# Redesigning an antibody Fv against a Paramecium ubiquitin-like domain

The target is a ubiquitin-like domain-containing protein from Paramecium; the sequence below may be one domain of it. The binder is an antibody Fv, a heavy and a light variable domain, with each chain numbered sequentially from its first residue.

Target sequence: MIIYGAFDKKFSNNRINMKPFQVDISPNSTIEELKILITLQFTNLSLEEFDILNSQGIRQREISSVQGLYQERQDVIQIFVANSSNLNAACCNLI

Starting design: VH: EVQLVESGGGLVQPGGSLRLSCAASGYTSSNDVMNWVRQAPGKGLEWMGWIGIGNGNTIYADSVKGRFTFSLDTSKSTAYLQMNSLRAEDTAVYYCARNNPLSGPEYWGQGTLVTVSS VL: DIQMTQSPSSLSASVGDRVTITCKASQNVRYFLAWYQQKPGKAPKALIYSASSLLSGVPYRFSGSGSGTDFTLTISSLQPEDFATYYCQQYYSRRYTFGQGTKVEIK

The starting design sat mainly on a helix of the target that offers two kinds of surface: acidic E32 and E33 at one end, and greasy I36, L37 and L40 further along. The light chain covered the acidic end. Its R30 formed a salt bridge with E32, Y31 and Y92 hydrogen-bonded to E33 and E32, and F32 packed against E33 and I36. The heavy chain covered the rest, with P101 and L102 on the greasy helix face, W50 on L40, and I59 on T43. Hydrogen bonds to the target's backbone framed the site: heavy N31 to D24, heavy N57 to L40 and Q41, and light R94 to the loop around F42 and T43.

Every structure and every effect on binding described here was computed by a structure prediction model; none was measured. Each variant was built on the running best, and its swaps were carried forward only when predicted binding improved.

## Heavy N57D, heavy P101N and light Y31S

This variant changed three contact residues. Heavy N57, in CDR-H2, hydrogen-bonded to the backbone of the target's L40 and Q41 and packed on T43. Heavy P101, in CDR-H3, lay against L37 and L40, and light Y31, in CDR-L1, hydrogen-bonded to E33. Together the swaps were predicted to weaken binding greatly, and the running best was kept. The model gave no trustworthy placement for the new side chains, so their contacts are unknown. One plausible contributor is N101, which would bring a polar side chain to a greasy patch, but the three effects cannot be separated.

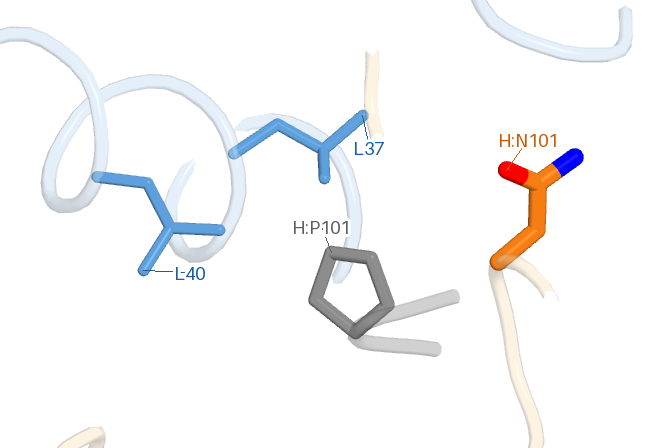
Heavy P101N laid onto the earlier design's pose, with the old side chain in gray, the new one in orange and the target's L37 and L40 in blue. The close-ups each come from a single predicted structure, whose polar contacts are dashed; a bond that most other predictions lack is treated as absent in the text.

## Light F32Y

Light F32, in CDR-L1, packed on the target's E33 and I36. The swap to tyrosine kept the ring and added a hydroxyl. Alone on the starting design, it was disfavored by the calculation, and F32 stayed. That is surprising on contacts alone, because Y32 kept the packing and gained a hydrogen bond to E32. Perhaps the polar hydroxyl cost more here than its new bond returned, though the contacts don't show it.

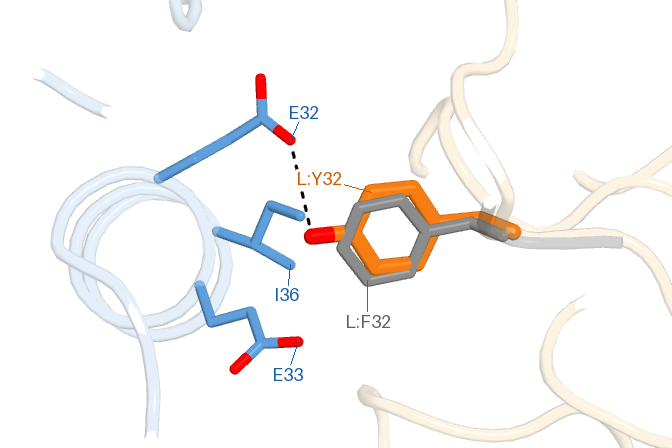
Light F32Y beside the target's E32, E33 and I36.

## Heavy W50V, heavy N57F and light R94W

Heavy W50, in CDR-H2, packed on the target's L40, and N57 held the backbone of L40 and Q41. Light R94, in CDR-L3, hydrogen-bonded to the backbone of T39, F42, T43 and L45 while packing on T39, L40 and T43. With all three replaced, predicted binding was far weaker, and none of the swaps was carried forward. The new residues had no reliable modelled position. Phenylalanine's side chain cannot hydrogen-bond as asparagine's does, so lost polar contacts at position 57 may have contributed.

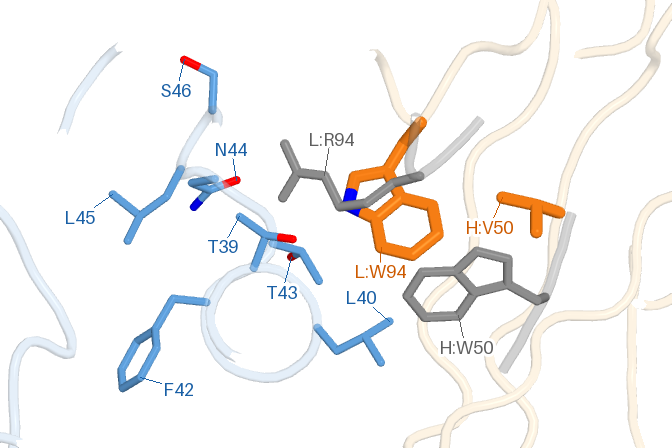
Light R94W and heavy W50V, with the target's T39, L40, F42, T43, N44, L45 and S46.

## Heavy S103R

Heavy S103 sat in CDR-H3, next to L102, but made no steady contact with the target. The swap put a long, positively charged side chain there. Predicted binding was stronger, and R103 joined the running best. Because it was the only change, the gain belongs to it, yet arginine made no steady contact either. The contacts therefore leave the improvement unexplained.

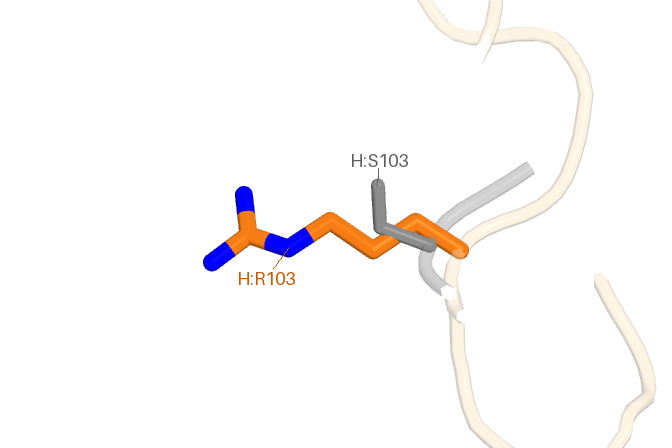
Heavy S103R, with no target residue close enough to be drawn.

## Heavy T28I

Heavy T28, in CDR-H1, lay away from the target and had no steady contact with it. Isoleucine replaced its small polar side chain with a greasy one. The calculation saw essentially no difference, and T28 was retained. I28 also failed to reach the target, which probably explains the flat result.

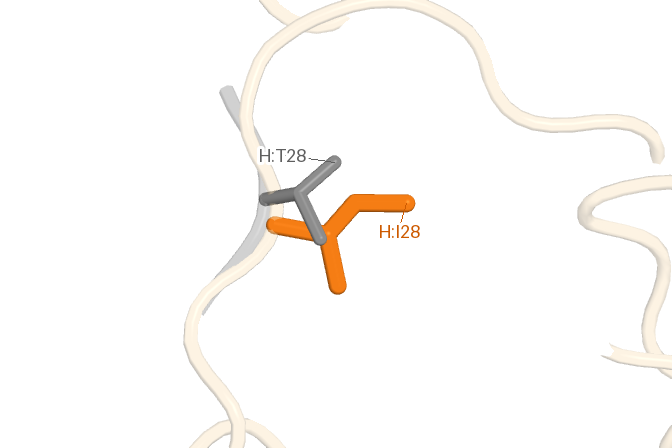
Heavy T28I, with no target residue close enough to be drawn.

## Heavy N31I, heavy N57L and heavy L102D

Two of these swaps removed asparagines that hydrogen-bonded to the target's backbone: N31 to D24, and N57 to L40 and Q41. The third put an acid in place of L102, which packed on E33, I36 and L37. The combination was strongly disfavored by the calculation, and all three original residues stayed. No confident arrangement emerged for the replacements. A negative charge beside E33 and two greasy residues is a likely liability, though the two lost asparagines may have mattered as much.

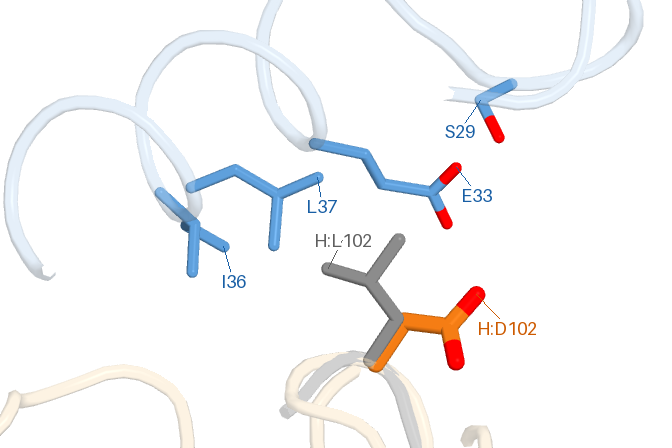
Heavy L102D laid onto the earlier design's pose, with the target's S29, E33, I36 and L37.

## Heavy N57I, heavy P101V and light R30V

Here N57 again lost its amide, P101 gave way to another small greasy residue, and light R30 lost the charge that paired with the target's E32. The variant was predicted to bind less well, and the running best did not change. I57 still packed on T43 but no longer hydrogen-bonded to L40 and Q41. V101 kept L40 and lost L37, while V30 only grazed E32. Heavy I59 also lost T43, and light R94 lost its packing on T39. The missing polar and charged contacts probably account for part of the drop, but the shares of the three swaps are unknown.

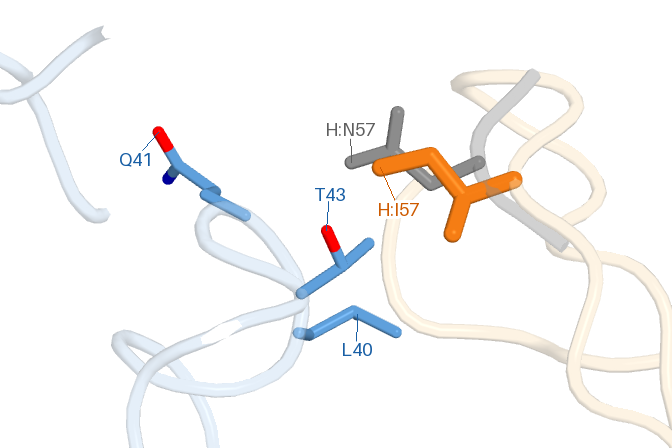
Heavy N57I beside the target's L40, Q41 and T43.

## Heavy N99G, heavy P101M and light R94Q

Heavy N99, in CDR-H3, touched nothing steadily. Heavy P101 packed on the target's L37 and L40, and light R94 held the loop backbone from T39 to L45. The swaps brought in glycine, a long greasy methionine and a shorter, uncharged glutamine. Together they were predicted to strengthen binding, and all three were carried forward. M101 packed on I36 and L40, while Q94 kept hydrogen bonds to the backbone of T39 and T43 but gave up those to F42 and L45. Elsewhere, heavy W50 gained packing on T43, and heavy N55 gained a hydrogen bond to the backbone of L40. Methionine's greasy reach suits this helix face and may have helped, but no variant isolated it.

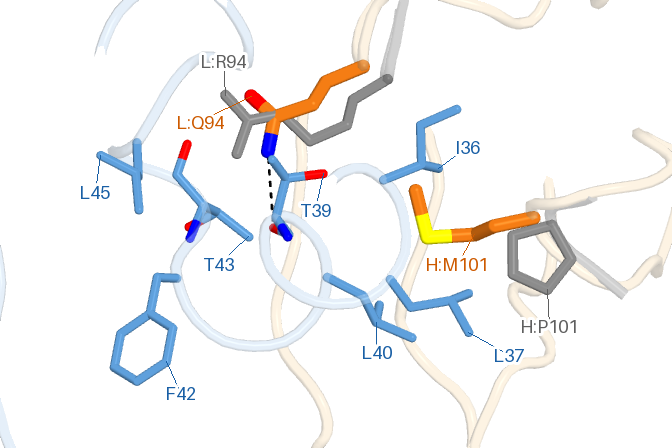
Light R94Q and heavy P101M, with the target's I36, L37, T39, L40, F42, T43 and L45.

## Light S53T

Light S53, in CDR-L2, had no steady contact with the target. Threonine added just one methyl group. Predicted binding held level, and S53 was kept. T53 made no steady contact either, so a neutral result is what one would expect.

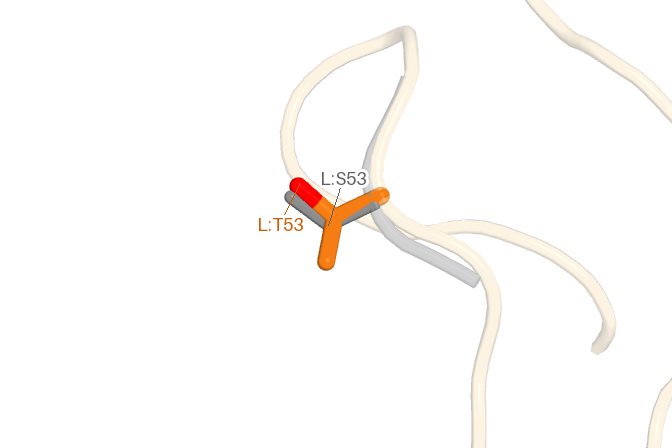
Light S53T, with no target residue close enough to be drawn.

## Light R30K

Light R30 both packed on the target's E32 and formed a salt bridge with it. Lysine preserved the positive charge on a differently shaped side chain. The predicted effect was negligible, and arginine remained in the running best. K30 kept the salt bridge but lost the packing, which suggests that the charge matters more here than the exact side chain.

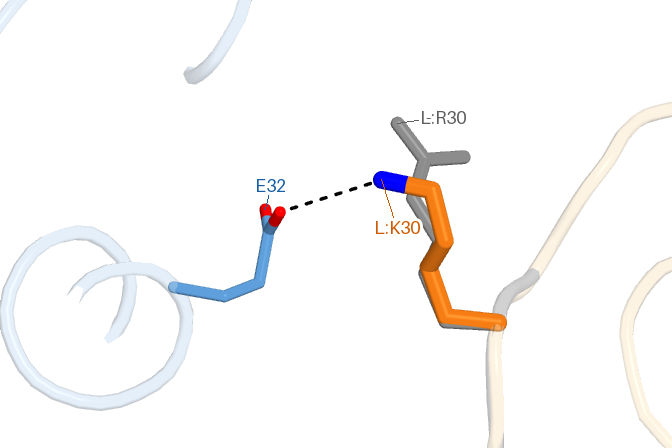
Light R30K beside the target's E32.

## Heavy G54S, heavy N100H and light F32Y

Light F32Y came up again, now on a changed background and with two companions. F32 was packing on the target's E32, E33 and I36. Heavy G54, in CDR-H2, and heavy N100, in CDR-H3, had no steady contacts. This time the calculation favored the variant, and all three swaps entered the running best. Y32 kept its packing and added a hydrogen bond to E32, H100 packed on L37, and S54 still touched nothing. Heavy V33 gained L40 and M101 gained L37, while light Y31 lost its hydrogen bond to T30 and its packing on E33. The added contacts on the greasy helix face may explain the gain. Since F32Y alone had been unfavorable on the starting design, its value appears to depend on its surroundings.

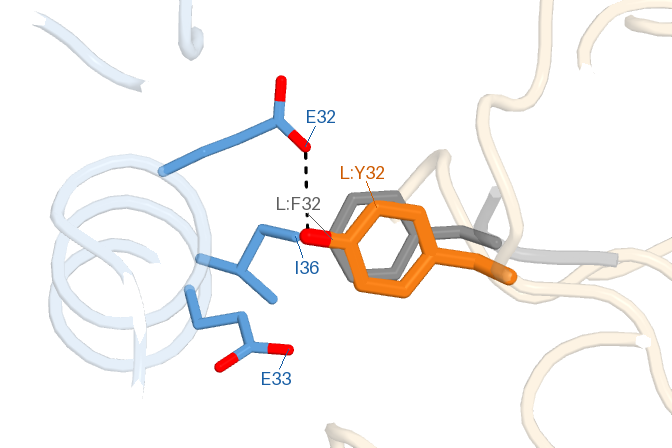
Light F32Y beside the target's E32, E33 and I36.

## Heavy S30K, heavy P105I and light Y96W

Heavy S30, in CDR-H1, just grazed the target's D24 and L40. Heavy P105, in CDR-H3, and light Y96, in CDR-L3, made no steady contact. The three swaps left predicted binding about where it was, so none was adopted. K30 came no closer than serine had, and the other two remained out of reach. Heavy V33 lost L40 and H100 lost L37, yet the prediction hardly moved, and the contacts don't say why.

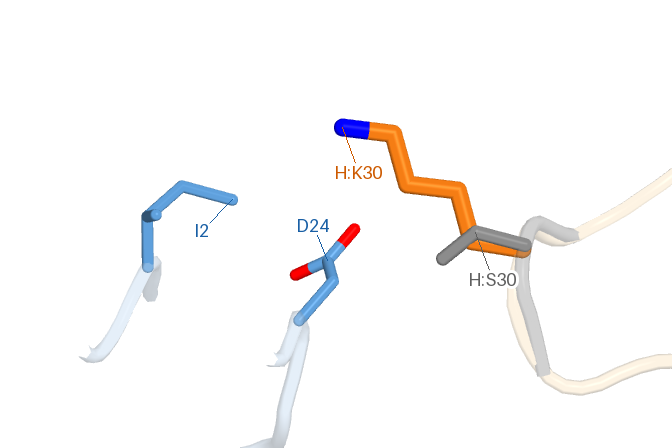
Heavy S30K beside the target's I2 and D24.

## Light Y96W

This variant tested the light-chain swap by itself. Y96 had no steady contact with the target, and tryptophan offered a larger aromatic ring. Predicted binding was practically unchanged, and Y96 stayed. W96 did not reach the target either, so its extra size probably had nothing there to act on.

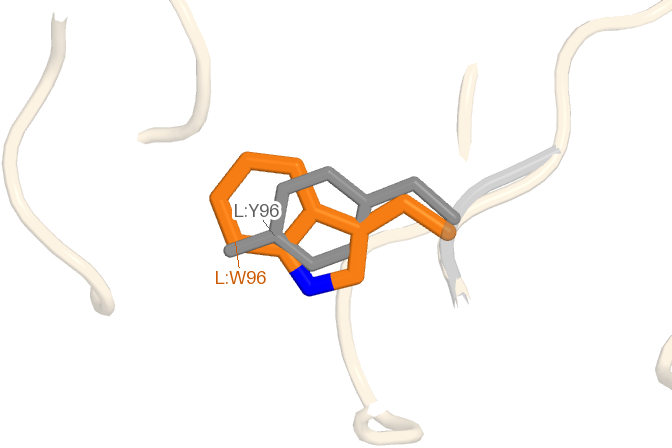
Light Y96W, with no target residue close enough to be drawn.

## Heavy M101I, heavy L102V and light Y32H

All three positions lay at the heart of the interface. M101 packed on the target's I36, L37 and L40, L102 on E33, I36 and L37, and light Y32 both hydrogen-bonded to E32 and packed on E32, E33 and I36. The variant was predicted to bind far more weakly, and the running best stood. I101 kept all its neighbors, but V102 lost L37, and H32 kept its hydrogen bond while packing only on I36. Heavy V33 and H100 lost their contacts too, although N57 gained T43. Smaller side chains at 102 and 32 probably filled the site less well, but that seems a modest cause for so large a drop.

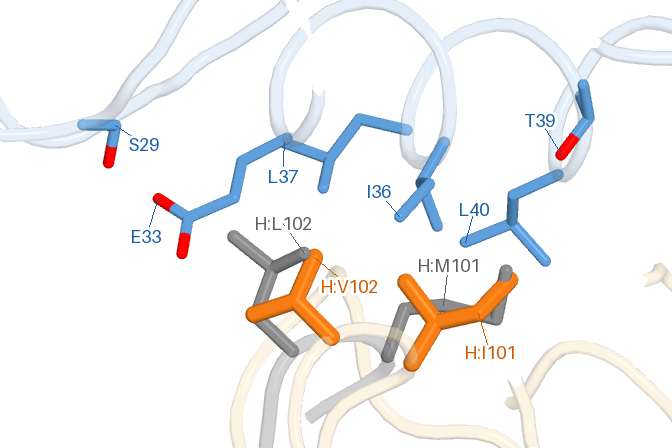
Heavy M101I and heavy L102V, with the target's S29, E33, I36, L37, T39 and L40.

## Heavy S29D

Heavy S29, in CDR-H1, made no steady contact with the target. Aspartate introduced a negative charge at that spot. The calculation barely distinguished the two, and serine was retained. D29 had no steady contact either, so its charge probably had little to act on.

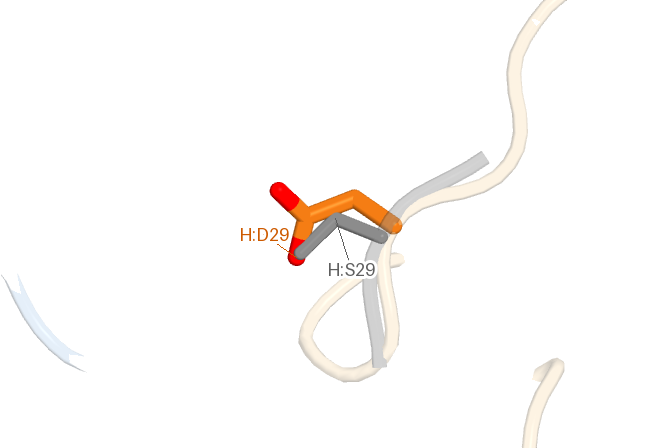
Heavy S29D, with no target residue close enough to be drawn.

## Heavy G52R, heavy N57Y and heavy H100W

Heavy G52, in CDR-H2, skimmed the target's L40. N57 hydrogen-bonded to the backbone of L40 and Q41, and H100 packed on L37. Each swap brought in a larger side chain. Predicted binding fell sharply, and the three original residues were kept. The model could not place the replacements with confidence. Crowding is a reasonable suspicion with so much added bulk near the helix, but the variant cannot show which swap did the damage.

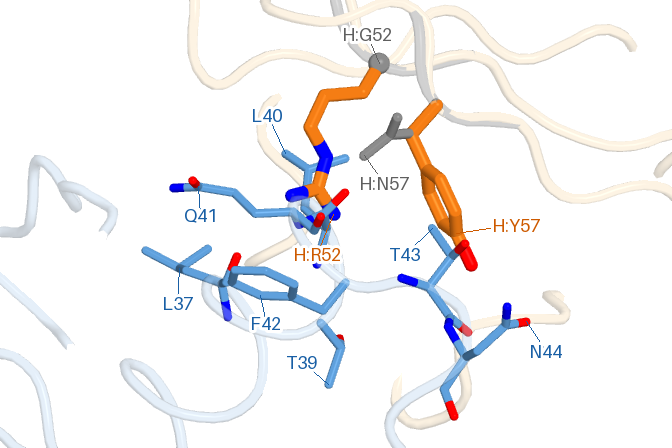
Heavy N57Y and heavy G52R laid onto the earlier design's pose, with the target's L37, T39, L40, Q41, F42, T43 and N44.

## The final design

The overall best was the variant that introduced heavy G54S, heavy N100H and light F32Y, built on the earlier heavy S103R, N99G and P101M and light R94Q. Its predicted binding was far stronger than the starting design's, with a confidently modelled interface.

Final design: VH: EVQLVESGGGLVQPGGSLRLSCAASGYTSSNDVMNWVRQAPGKGLEWMGWIGISNGNTIYADSVKGRFTFSLDTSKSTAYLQMNSLRAEDTAVYYCARGHMLRGPEYWGQGTLVTVSS VL: DIQMTQSPSSLSASVGDRVTITCKASQNVRYYLAWYQQKPGKAPKALIYSASSLLSGVPYRFSGSGSGTDFTLTISSLQPEDFATYYCQQYYSQRYTFGQGTKVEIK

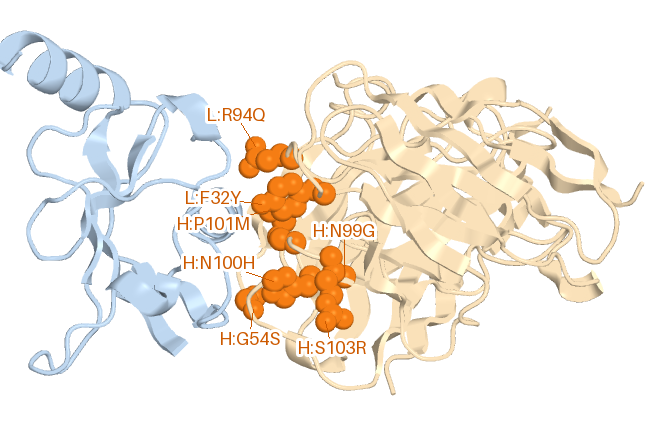
The whole final complex, with the target in pale blue, the binder in pale orange and the side chains that differ from the start as orange spheres.

## What this target wants from a binder

The predictions favor a binder that is greasy in the middle and polar around the edges. Against the target's I36, L37 and L40, heavy 101 and 102 carry much of the load. Methionine at 101 came with a gain, while asparagine, valine and isoleucine came with losses. Leucine at 102 outlasted aspartate and valine. All those swaps had companions, so these are leanings rather than proofs. Heavy W50 belongs to the same greasy surface, though its one replacement was also tested in company.

Heavy N57 is the most consistent polar position: aspartate, phenylalanine, leucine, isoleucine and tyrosine all appeared in weaker variants, though never alone. A side chain able to hydrogen-bond to the backbone of L40 and Q41 seems the safe choice. Heavy N31 does a similar job at D24, with thinner evidence. At light 94, glutamine arrived with a gain and tryptophan with a large loss, which leans toward a polar side chain that can reach the backbone of T39.

Facing E32, light 30 wants a positive charge. Lysine alone matched arginine, while uncharged valine appeared in a weaker variant. Light 32 favors an aromatic ring that packs well, but the choice between phenylalanine and tyrosine depends on the background.

The predictions warn against acids beside E33, lost hydrogen bonds at the edges and bulky additions around heavy 52, 57 and 100. Swaps out of the target's reach, at heavy 28 and 29 and light 53 and 96, changed little. Heavy S103R is the exception: it helped on its own without a steady contact, a reminder that a contact list does not capture everything the model responds to.